# Substitutions in a nanobody against a bacterial cytoplasmic protein

The target was a cytoplasmic protein from bacteria, or possibly one domain of it.

Target sequence: MIESKEVATKISELMLNIGKELNESVFLVQEQCSESEFFIYRRQVGIIMGNILLDVLNPLYEKHADLKPRELK

Starting nanobody, numbered sequentially along the chain: EVQLQASGGGLVQAGGSLRLSCAASGRTDDLLIMAWFRQAPGKEREFVTAILLSSGSSSYTDSVKGRFTISRDNAKNTVYLEMNSLKPEDTAVYYCATTDNFNNFNFDSEKQYDYWGQGTQVTVSS

A model of the two together, with the target as the first chain:
């Protein structure tokens, strides 16, 4: 995975912000769309977030453990 | 709304193998991730491994890498943990856990998982 700690830091921050925005989008759909639309959308976002965590963030933090946020531990 | 049944534990000598199963029933279509945790006597429950149900991507705690393999059979709503080269320190109650709501980025925390099985005992004798 990414060797540079400087680059890894920027990618970690980017991915965490994307996750936050994805969660906010699920809340928007919950508030303003039908229940069936909400469950379909939430499932798709959940799949995306899982891939970010296990395919990007987890390998990144295995290389750069000090970047891992406390709430992830 | 989701029930998990863990099975396959037992007594085995060091160096031996076991295969654990975790079968999900109920409202299983939206499940995102399955994980195994374990708790040795007098210790906190710890993360062992997890698998994304959509892709099969997996992660392992360092102490089991190369020895344990998680796999899934989505048609049966079942996840397996093949444990090889077992050591006495692997002795624990093994719990499977899952969730349909992936609200945060912490797949190795107990708080991520809404549904838990009752556990299955694994005992590794020297």
């Amino acid at each position: 995975m990414i060797e540079s700690k400087e680059v890894a830091t920027k990618i970690s921050e980017l991915m965490l912000n994307i996750g936050k925005e994805l969660n906010e989008s699920v809340f928007l759909v919950q508030e303003q769309c039908s229940e069936s639309e909400f469950f379909i959308y939430r499932r798709q976002v959940g799949i995306i977030m899982g891939n970010i965590l296990l395919d990007v963030l987890n390998p990144l933090y295995e290389k750069h453990a000090d970047l891992k946020p406390r709430e992830l531990k | 709304e989701v029930q998990l049944q863990a099975s396959g534990g037992g007594l085995v000598q060091a160096g031996g193998s076991l295969r654990l199963s975790c079968a999900a029933s109920g409202r299983t279509d939206d499940l995102l991730i399955m994980a195994w945790f374990r708790q040795a006597p007098g210790k906190e429950r710890e993360f062992v491994t997890a698998i994304l149900l959509s892709s099969g991507s997996s992660s392992y705690t360092d102490s089991v890498k190369g020895r344990f393999t998680i796999s899934r059979d989505n048609a049966k709503n079942t996840v397996y943990l093949e444990m090889n080269s077992l050591k006495p320190e692997d002795t624990a109650v093994y719990y499977c856990a899952t969730t349909d709501n992936f609200n945060n980025f912490n797949f190795d925390s107990e708080k991520q998982y809404d549904y838990w099985g009752q556990g299955t005992q694994v005992t590794v004798s020297s």

All structures and outcomes below were computed, and none was measured.

1. The first design carried S57K in the binder's CDR2, where the serine had formed a hydrogen bond with target D55. The substitution was predicted to be strongly beneficial, and this became the best design so far. The lysine both packed against D55 and formed a salt bridge with it, suggesting that this acidic site rewarded a positive charge on a long side chain. Contacts also shifted elsewhere, with binder D30 replacing D29 in a backbone hydrogen bond to target R43.

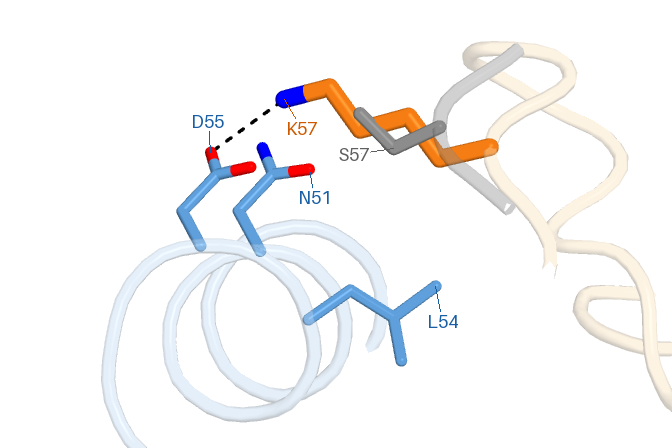
S57K beside target N51, L54 and D55, with the old side chain in gray, the new one in orange and target residues in blue. Throughout, dashed lines are the polar contacts of just the one model drawn; a bond that most other predictions lack is treated as absent in the text.

2. S55T in CDR2 was combined with F102Y and F105I in CDR3. Binder S55 had only grazed target N51, whereas F102 lay against target G46, M49 and G50, and F105 against target L16, G19, M49, I52, L53, L57 and L72. The combination was predicted to be severely damaging and was dropped. The model could not place the binder with confidence, so no new contacts could be read. Shrinking the widely engaged F105 was a plausible cause, but was not tested alone.

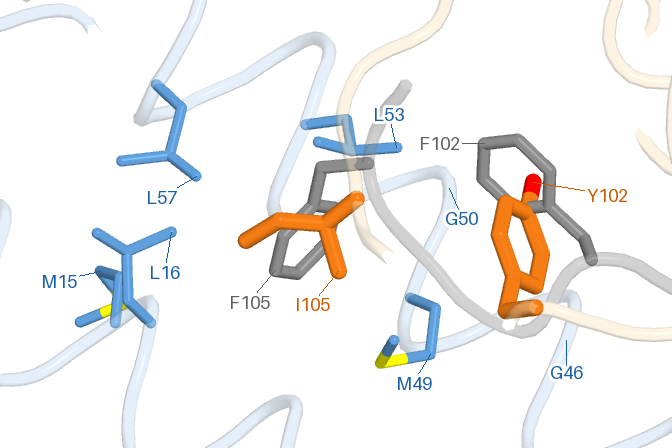
F105I and F102Y with target M15, L16, G46, M49, G50, L53 and L57.

3. L52I altered a CDR2 leucine that rested on target G50 and L54. Compared with the best design so far, it was predicted to be deleterious, and leucine stayed. Isoleucine kept L54 but lost G50, while binder S54 left target I47 and two other salt bridges disappeared. Branching closer to the backbone probably fitted this stretch of helix less well, even at the same size and similar hydrophobicity.

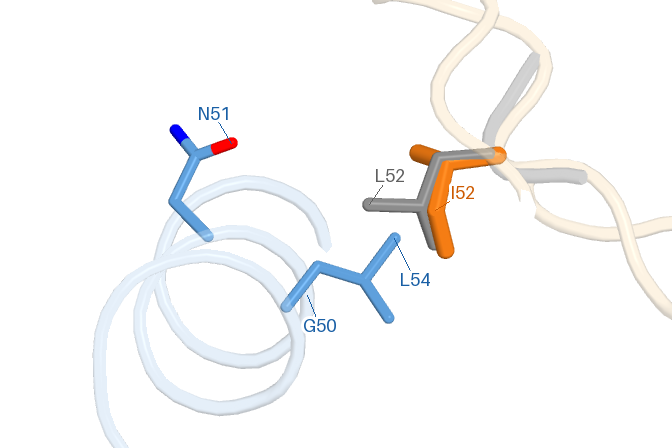
L52I with target G50, N51 and L54.

4. F107I replaced a CDR3 ring that touched target L53 and N58. This was predicted to be advantageous and was carried forward. Isoleucine packed on L53 alone. Binder L31 gained a backbone hydrogen bond to target R43, while binder N103, N106 and D108 each lost a polar contact. A smaller aliphatic side chain may have let the loop settle more comfortably, although the contacts did not clearly account for the gain.

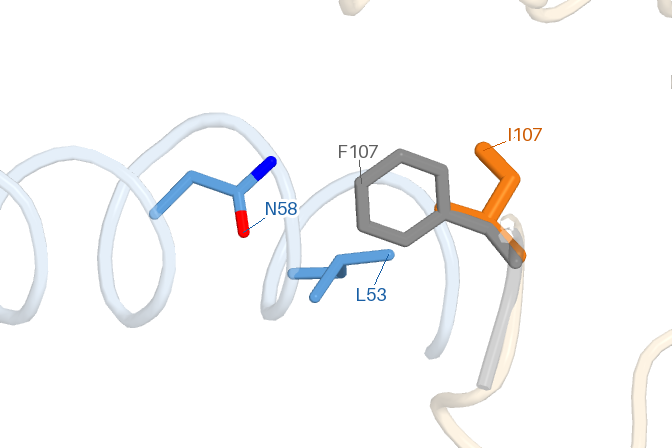
F107I with target L53 and N58.

5. D30E in CDR1 was paired with F102Y. Binder D30 had made a backbone hydrogen bond to target R43, and F102 had packed on target M49, G50 and L53. The pair was predicted to be highly deleterious and was not kept. Glutamate preserved the hydrogen bond, while tyrosine held M49 and G50 but lost L53. Its hydroxyl may have been hard to accommodate on this nonpolar surface, but a contribution from D30E could not be excluded.

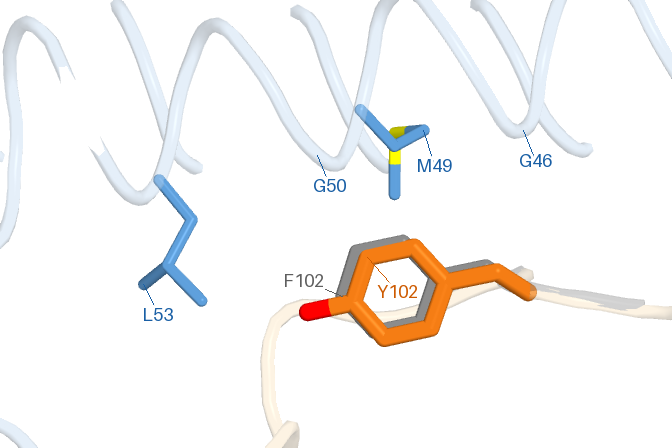
F102Y with target G46, M49, G50 and L53.

6. This design introduced three aromatic residues through D30W, L52F and K57Y. Previously, binder D30 had hydrogen-bonded to target R43, L52 had covered target G50 and L54, and K57 had paired with target D55. Together they were predicted to be very damaging, and all were discarded. Tryptophan packed on target F39, I40 and R43, phenylalanine kept the leucine's partners, and tyrosine lay on L54. The salt bridge to D55 was gone, as was one between binder K65 and target E62, and the added packing may not have made up for them.

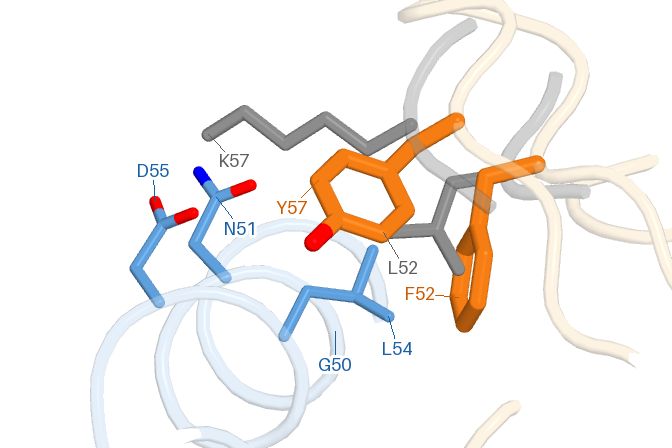
L52F and K57Y with target G50, N51, L54 and D55.

7. K57R exchanged one positive residue for another where the binder's lysine both packed and paired with target D55. The exchange was predicted to be deleterious, so lysine remained. Arginine kept the salt bridge but not the packing. Charge was therefore probably only part of the requirement, with the slimmer lysine fitting better than a broad guanidinium group.

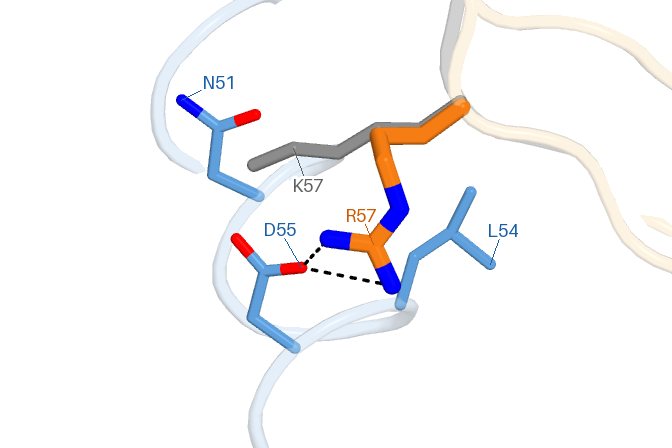
K57R with target N51, L54 and D55.

8. F102M and D108V were made together in CDR3. Binder F102 had packed on target M49, G50 and L53, while D108 had only brushed target K68 and L72. Predicted to be beneficial, the pair gave a new best design so far. Methionine retained M49 and G50, and valine lay loosely near target E71, L72 and K73. A flexible side chain may have suited the helix, or removing an acid near E71 may have helped; the two effects were not separated.

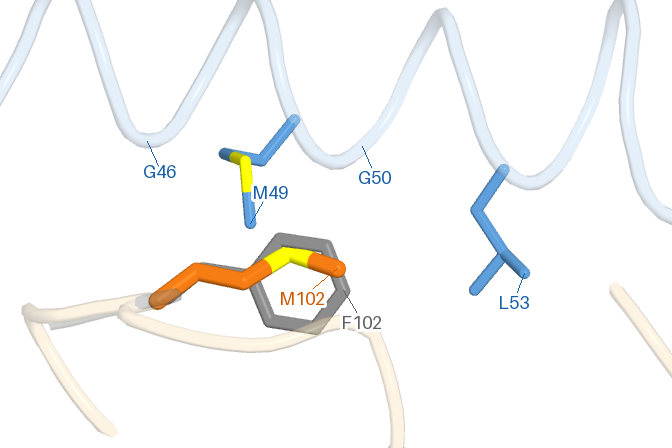
F102M with target G46, M49, G50 and L53.

9. L32F in CDR1 accompanied S55D in CDR2. Binder L32 had rested on target R43 and G46, and S55 had made only slight contact with target N51. This design was predicted to be strongly deleterious and was set aside. Phenylalanine touched only G46, the new aspartate remained marginal, and neighbouring CDR1 contacts rearranged. The ring may have displaced its loop, or the added acid may have been unfavorable near the target's own D55.

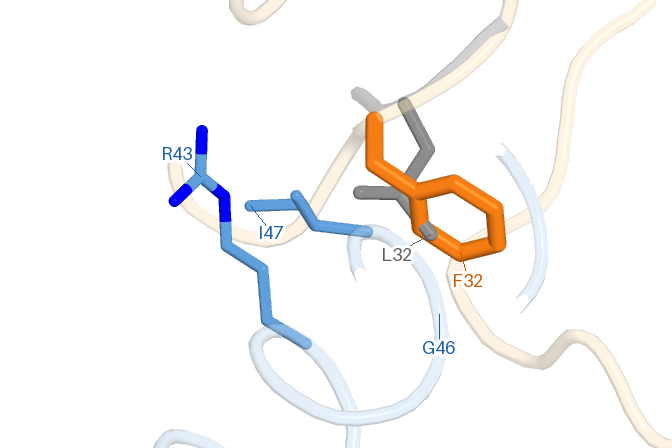
L32F with target R43, G46 and I47.

10. N103L changed a CDR3 asparagine that scarcely reached target N23 and M49. It was predicted to be damaging, and the best design so far stood. Leucine was just as peripheral, and binder L32 lost its packing on target R43. The local contacts explained little, though a hydrophobic group left largely exposed would have had little to offer.

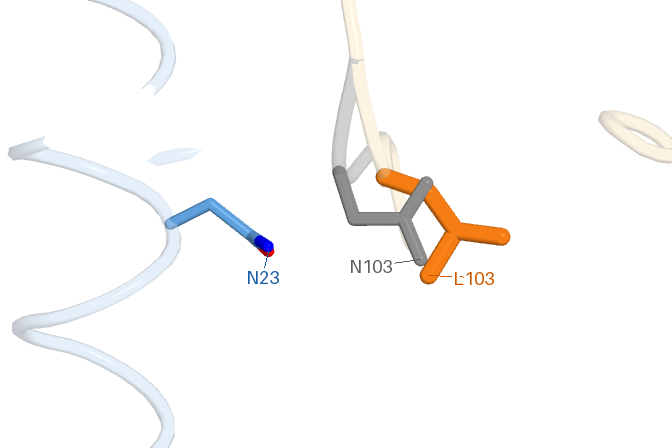
N103L with target N23.

11. D30Y, N103R and N106A came together. Binder D30 had its backbone hydrogen bond to target R43, N103 lay at the fringe near target N23 and M49, and N106 bonded to the backbone of target E71 and packed on L72. The set was predicted to be advantageous, and all three were carried forward. Tyrosine packed on target F39 and R43, while arginine and alanine touched the target only lightly. Binder M102 moved from target G50 to G46. The new packing on F39 was a plausible source of the gain, but no substitution could be credited alone.

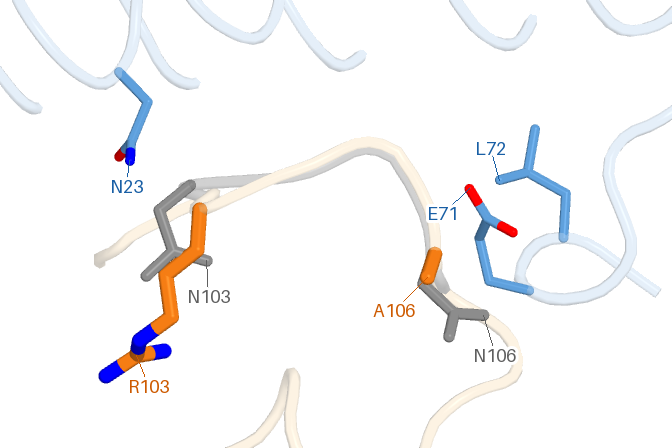
N106A and N103R with target N23, E71 and L72.

12. A106G removed the methyl group from a binder residue in faint contact with target E71 and L72. The prediction was that this would be deleterious, and alanine was retained. Glycine was similarly marginal, but binder V108 lost its packing on L72, while M102 regained target G50. Greater backbone freedom probably loosened this part of CDR3, so a residue could matter while making little contact itself.

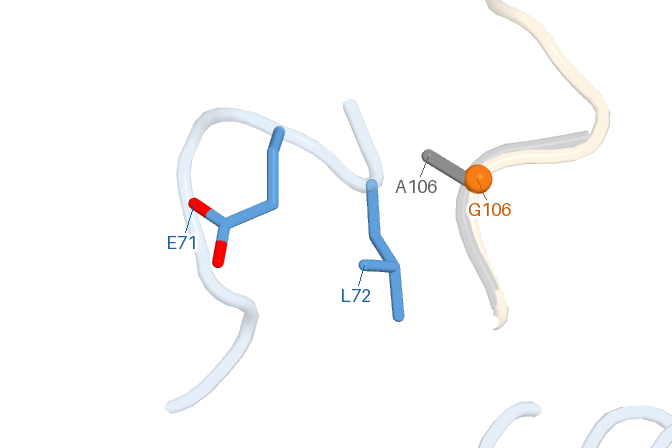
A106G with target E71 and L72.

13. Y30R replaced the CDR1 tyrosine lying on target F39 and R43. It was predicted to be neutral, and tyrosine stayed. Arginine still packed on F39 and made a backbone hydrogen bond to R43. Its long side chain apparently supplied enough surface to stand in for the ring.

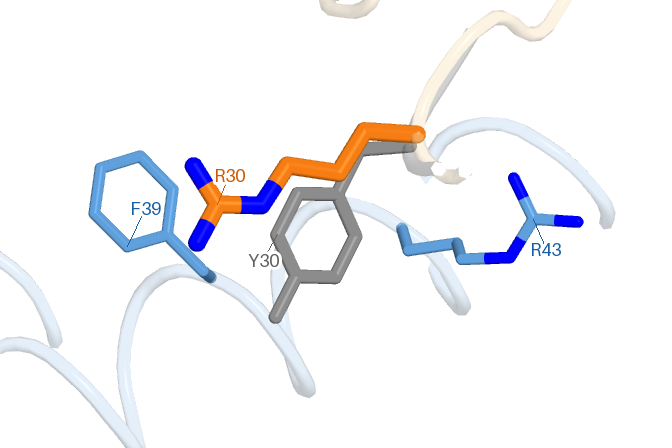
Y30R with target F39 and R43.

14. M102D put an acid in place of the CDR3 methionine that packed on target G46 and M49. This single substitution was predicted to be severely damaging and was rejected. Aspartate kept only M49, although binder N104 gained a hydrogen bond to target N23. A short, charged group probably covered this nonpolar surface poorly and paid a price for shedding water.

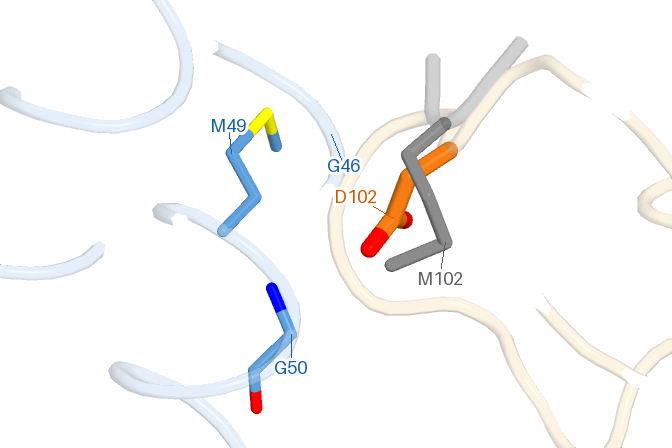
M102D with target G46, M49 and G50.

15. Y30Q, L32F and F105L were combined. Binder Y30 had packed on target F39 and R43, L32 on target R43 and G46, and F105 across the hydrophobic patch from target L16 to L72. The design was predicted to be deleterious and went no further. Glutamine kept only F39, and the new phenylalanine only G46. Leucine reached target L16, M49 and I52 but lost G19, L53, L57 and L72. Incomplete filling of this patch was a likely cause, though L32F had also appeared in an earlier unfavorable design.

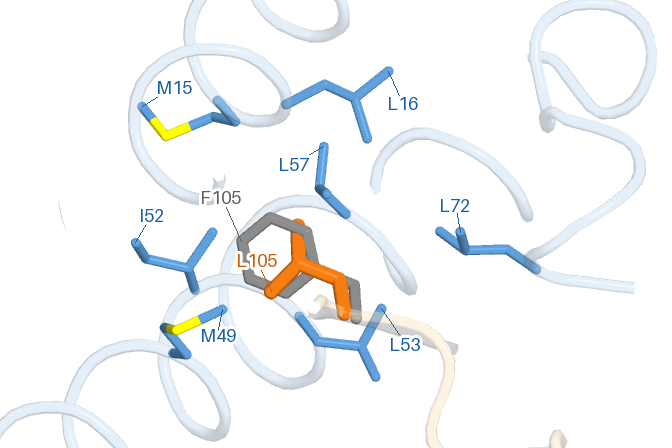
F105L with target M15, L16, M49, I52, L53, L57 and L72.

16. S54A in CDR2 was paired with N104L in CDR3. Binder S54 had packed on target I47, and N104 had barely reached target M49. The two were predicted to be highly damaging, and neither was adopted. Alanine kept I47 and leucine gained packing on target K20, so the contacts did not explain the result. Either polar residue may have been supporting the shape of its own loop.

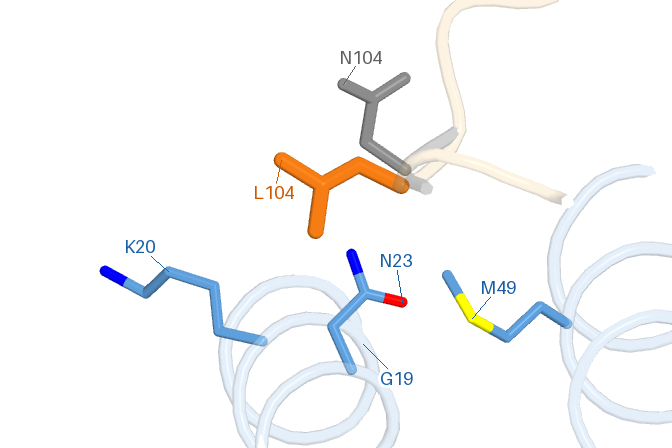
N104L with target G19, K20, N23 and M49.

17. R27K altered a CDR1 arginine that only skimmed target F39. The substitution was predicted to be tolerated, with no gain, and arginine remained. Lysine made no persistent contact with the target, consistent with a position that contributed little to the interface.

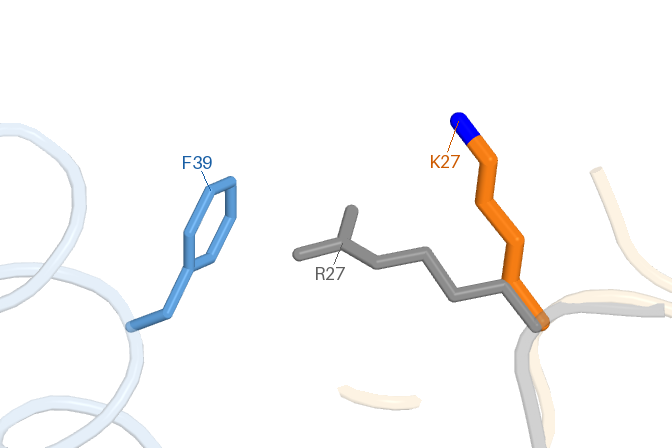
R27K with target F39.

18. D100W and R103W placed two tryptophans in CDR3. Binder D100 had formed a salt bridge with target R42, and R103 had sat loosely near target N23 and M49. The pair was predicted to be strongly deleterious and was discarded. W100 packed on R42, and W103 on target N23, V26 and F27, but the salt bridge vanished, and binder L32 and M102 lost target R43 and G46, respectively. The bulky rings may have gained peripheral contact at the expense of charge pairing and central fit.

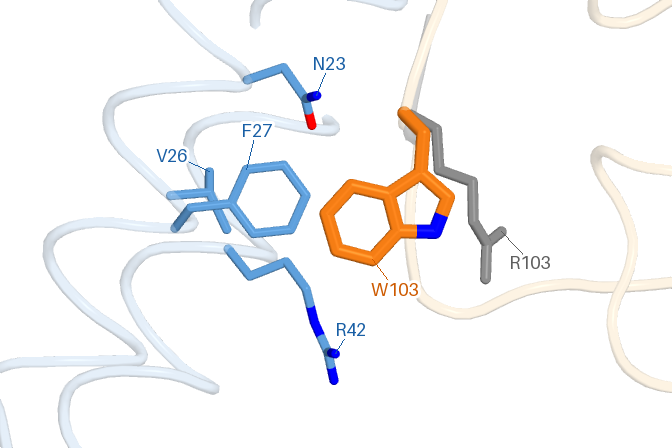
R103W with target N23, V26, F27 and R42.

19. Y30L put an aliphatic residue where the binder's tyrosine packed on target F39 and R43. The change was predicted to be neutral, so tyrosine was kept. Like arginine, leucine packed on F39 and made a backbone hydrogen bond to R43, suggesting that covering F39 did not require an aromatic ring.

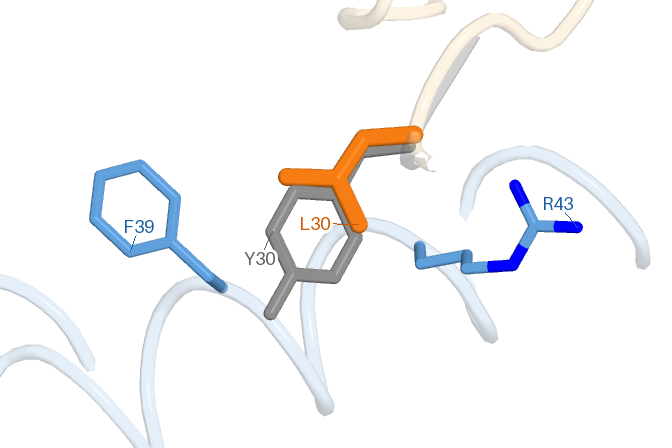
Y30L with target F39 and R43.

The best design overall was design 11, which carried D30Y, S57K, F102M, N103R, N106A, F107I and D108V. It had a confidently modelled interface and was predicted to be a large improvement on the starting nanobody.

Final sequence: EVQLQASGGGLVQAGGSLRLSCAASGRTDYLLIMAWFRQAPGKEREFVTAILLSSGKSSYTDSVKGRFTISRDNAKNTVYLEMNSLKPEDTAVYYCATTDNMRNFAIVSEKQYDYWGQGTQVTVSS

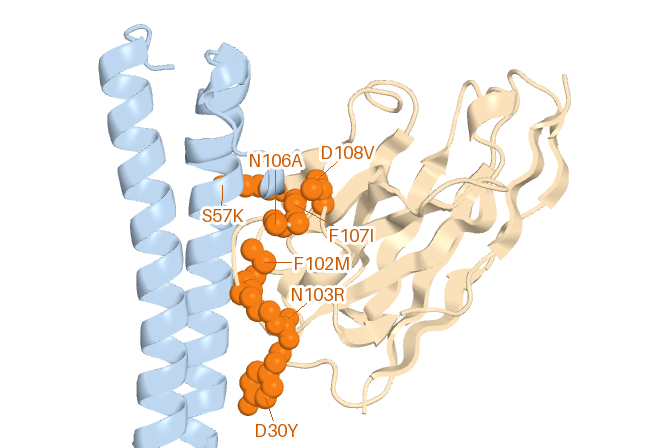
The final complex, with the target in pale blue, the binder in pale orange and the side chains that differ from the start as orange spheres.

The predictions favored a binder that covered the target's helical surface with well-fitted nonpolar side chains. Binder F105 made the broadest contact, spanning target L16, G19, M49, I52, L53, L57 and L72, and both designs that shrank it fared worse, though each carried other substitutions. Around it, the favored residues were methionine at binder position 102 over target G46 and M49, isoleucine at 107 against target L53, and leucine at 52 over target G50 and L54. Binder L32 lay on target R43 and G46, while position 30 accepted tyrosine, arginine or leucine against target F39.

Two salt bridges accompanied this packing: binder K57 with target D55, where lysine outperformed serine and arginine, and binder D100 with target R42, which was never altered alone. The predictions argued against aspartate at binder position 102, isoleucine at 52, leucine at 103 and glycine at 106. With less certainty, because they came only in combinations, they also disfavored tyrosine at 102, phenylalanine at 32 and bulky aromatic residues in place of either salt bridge.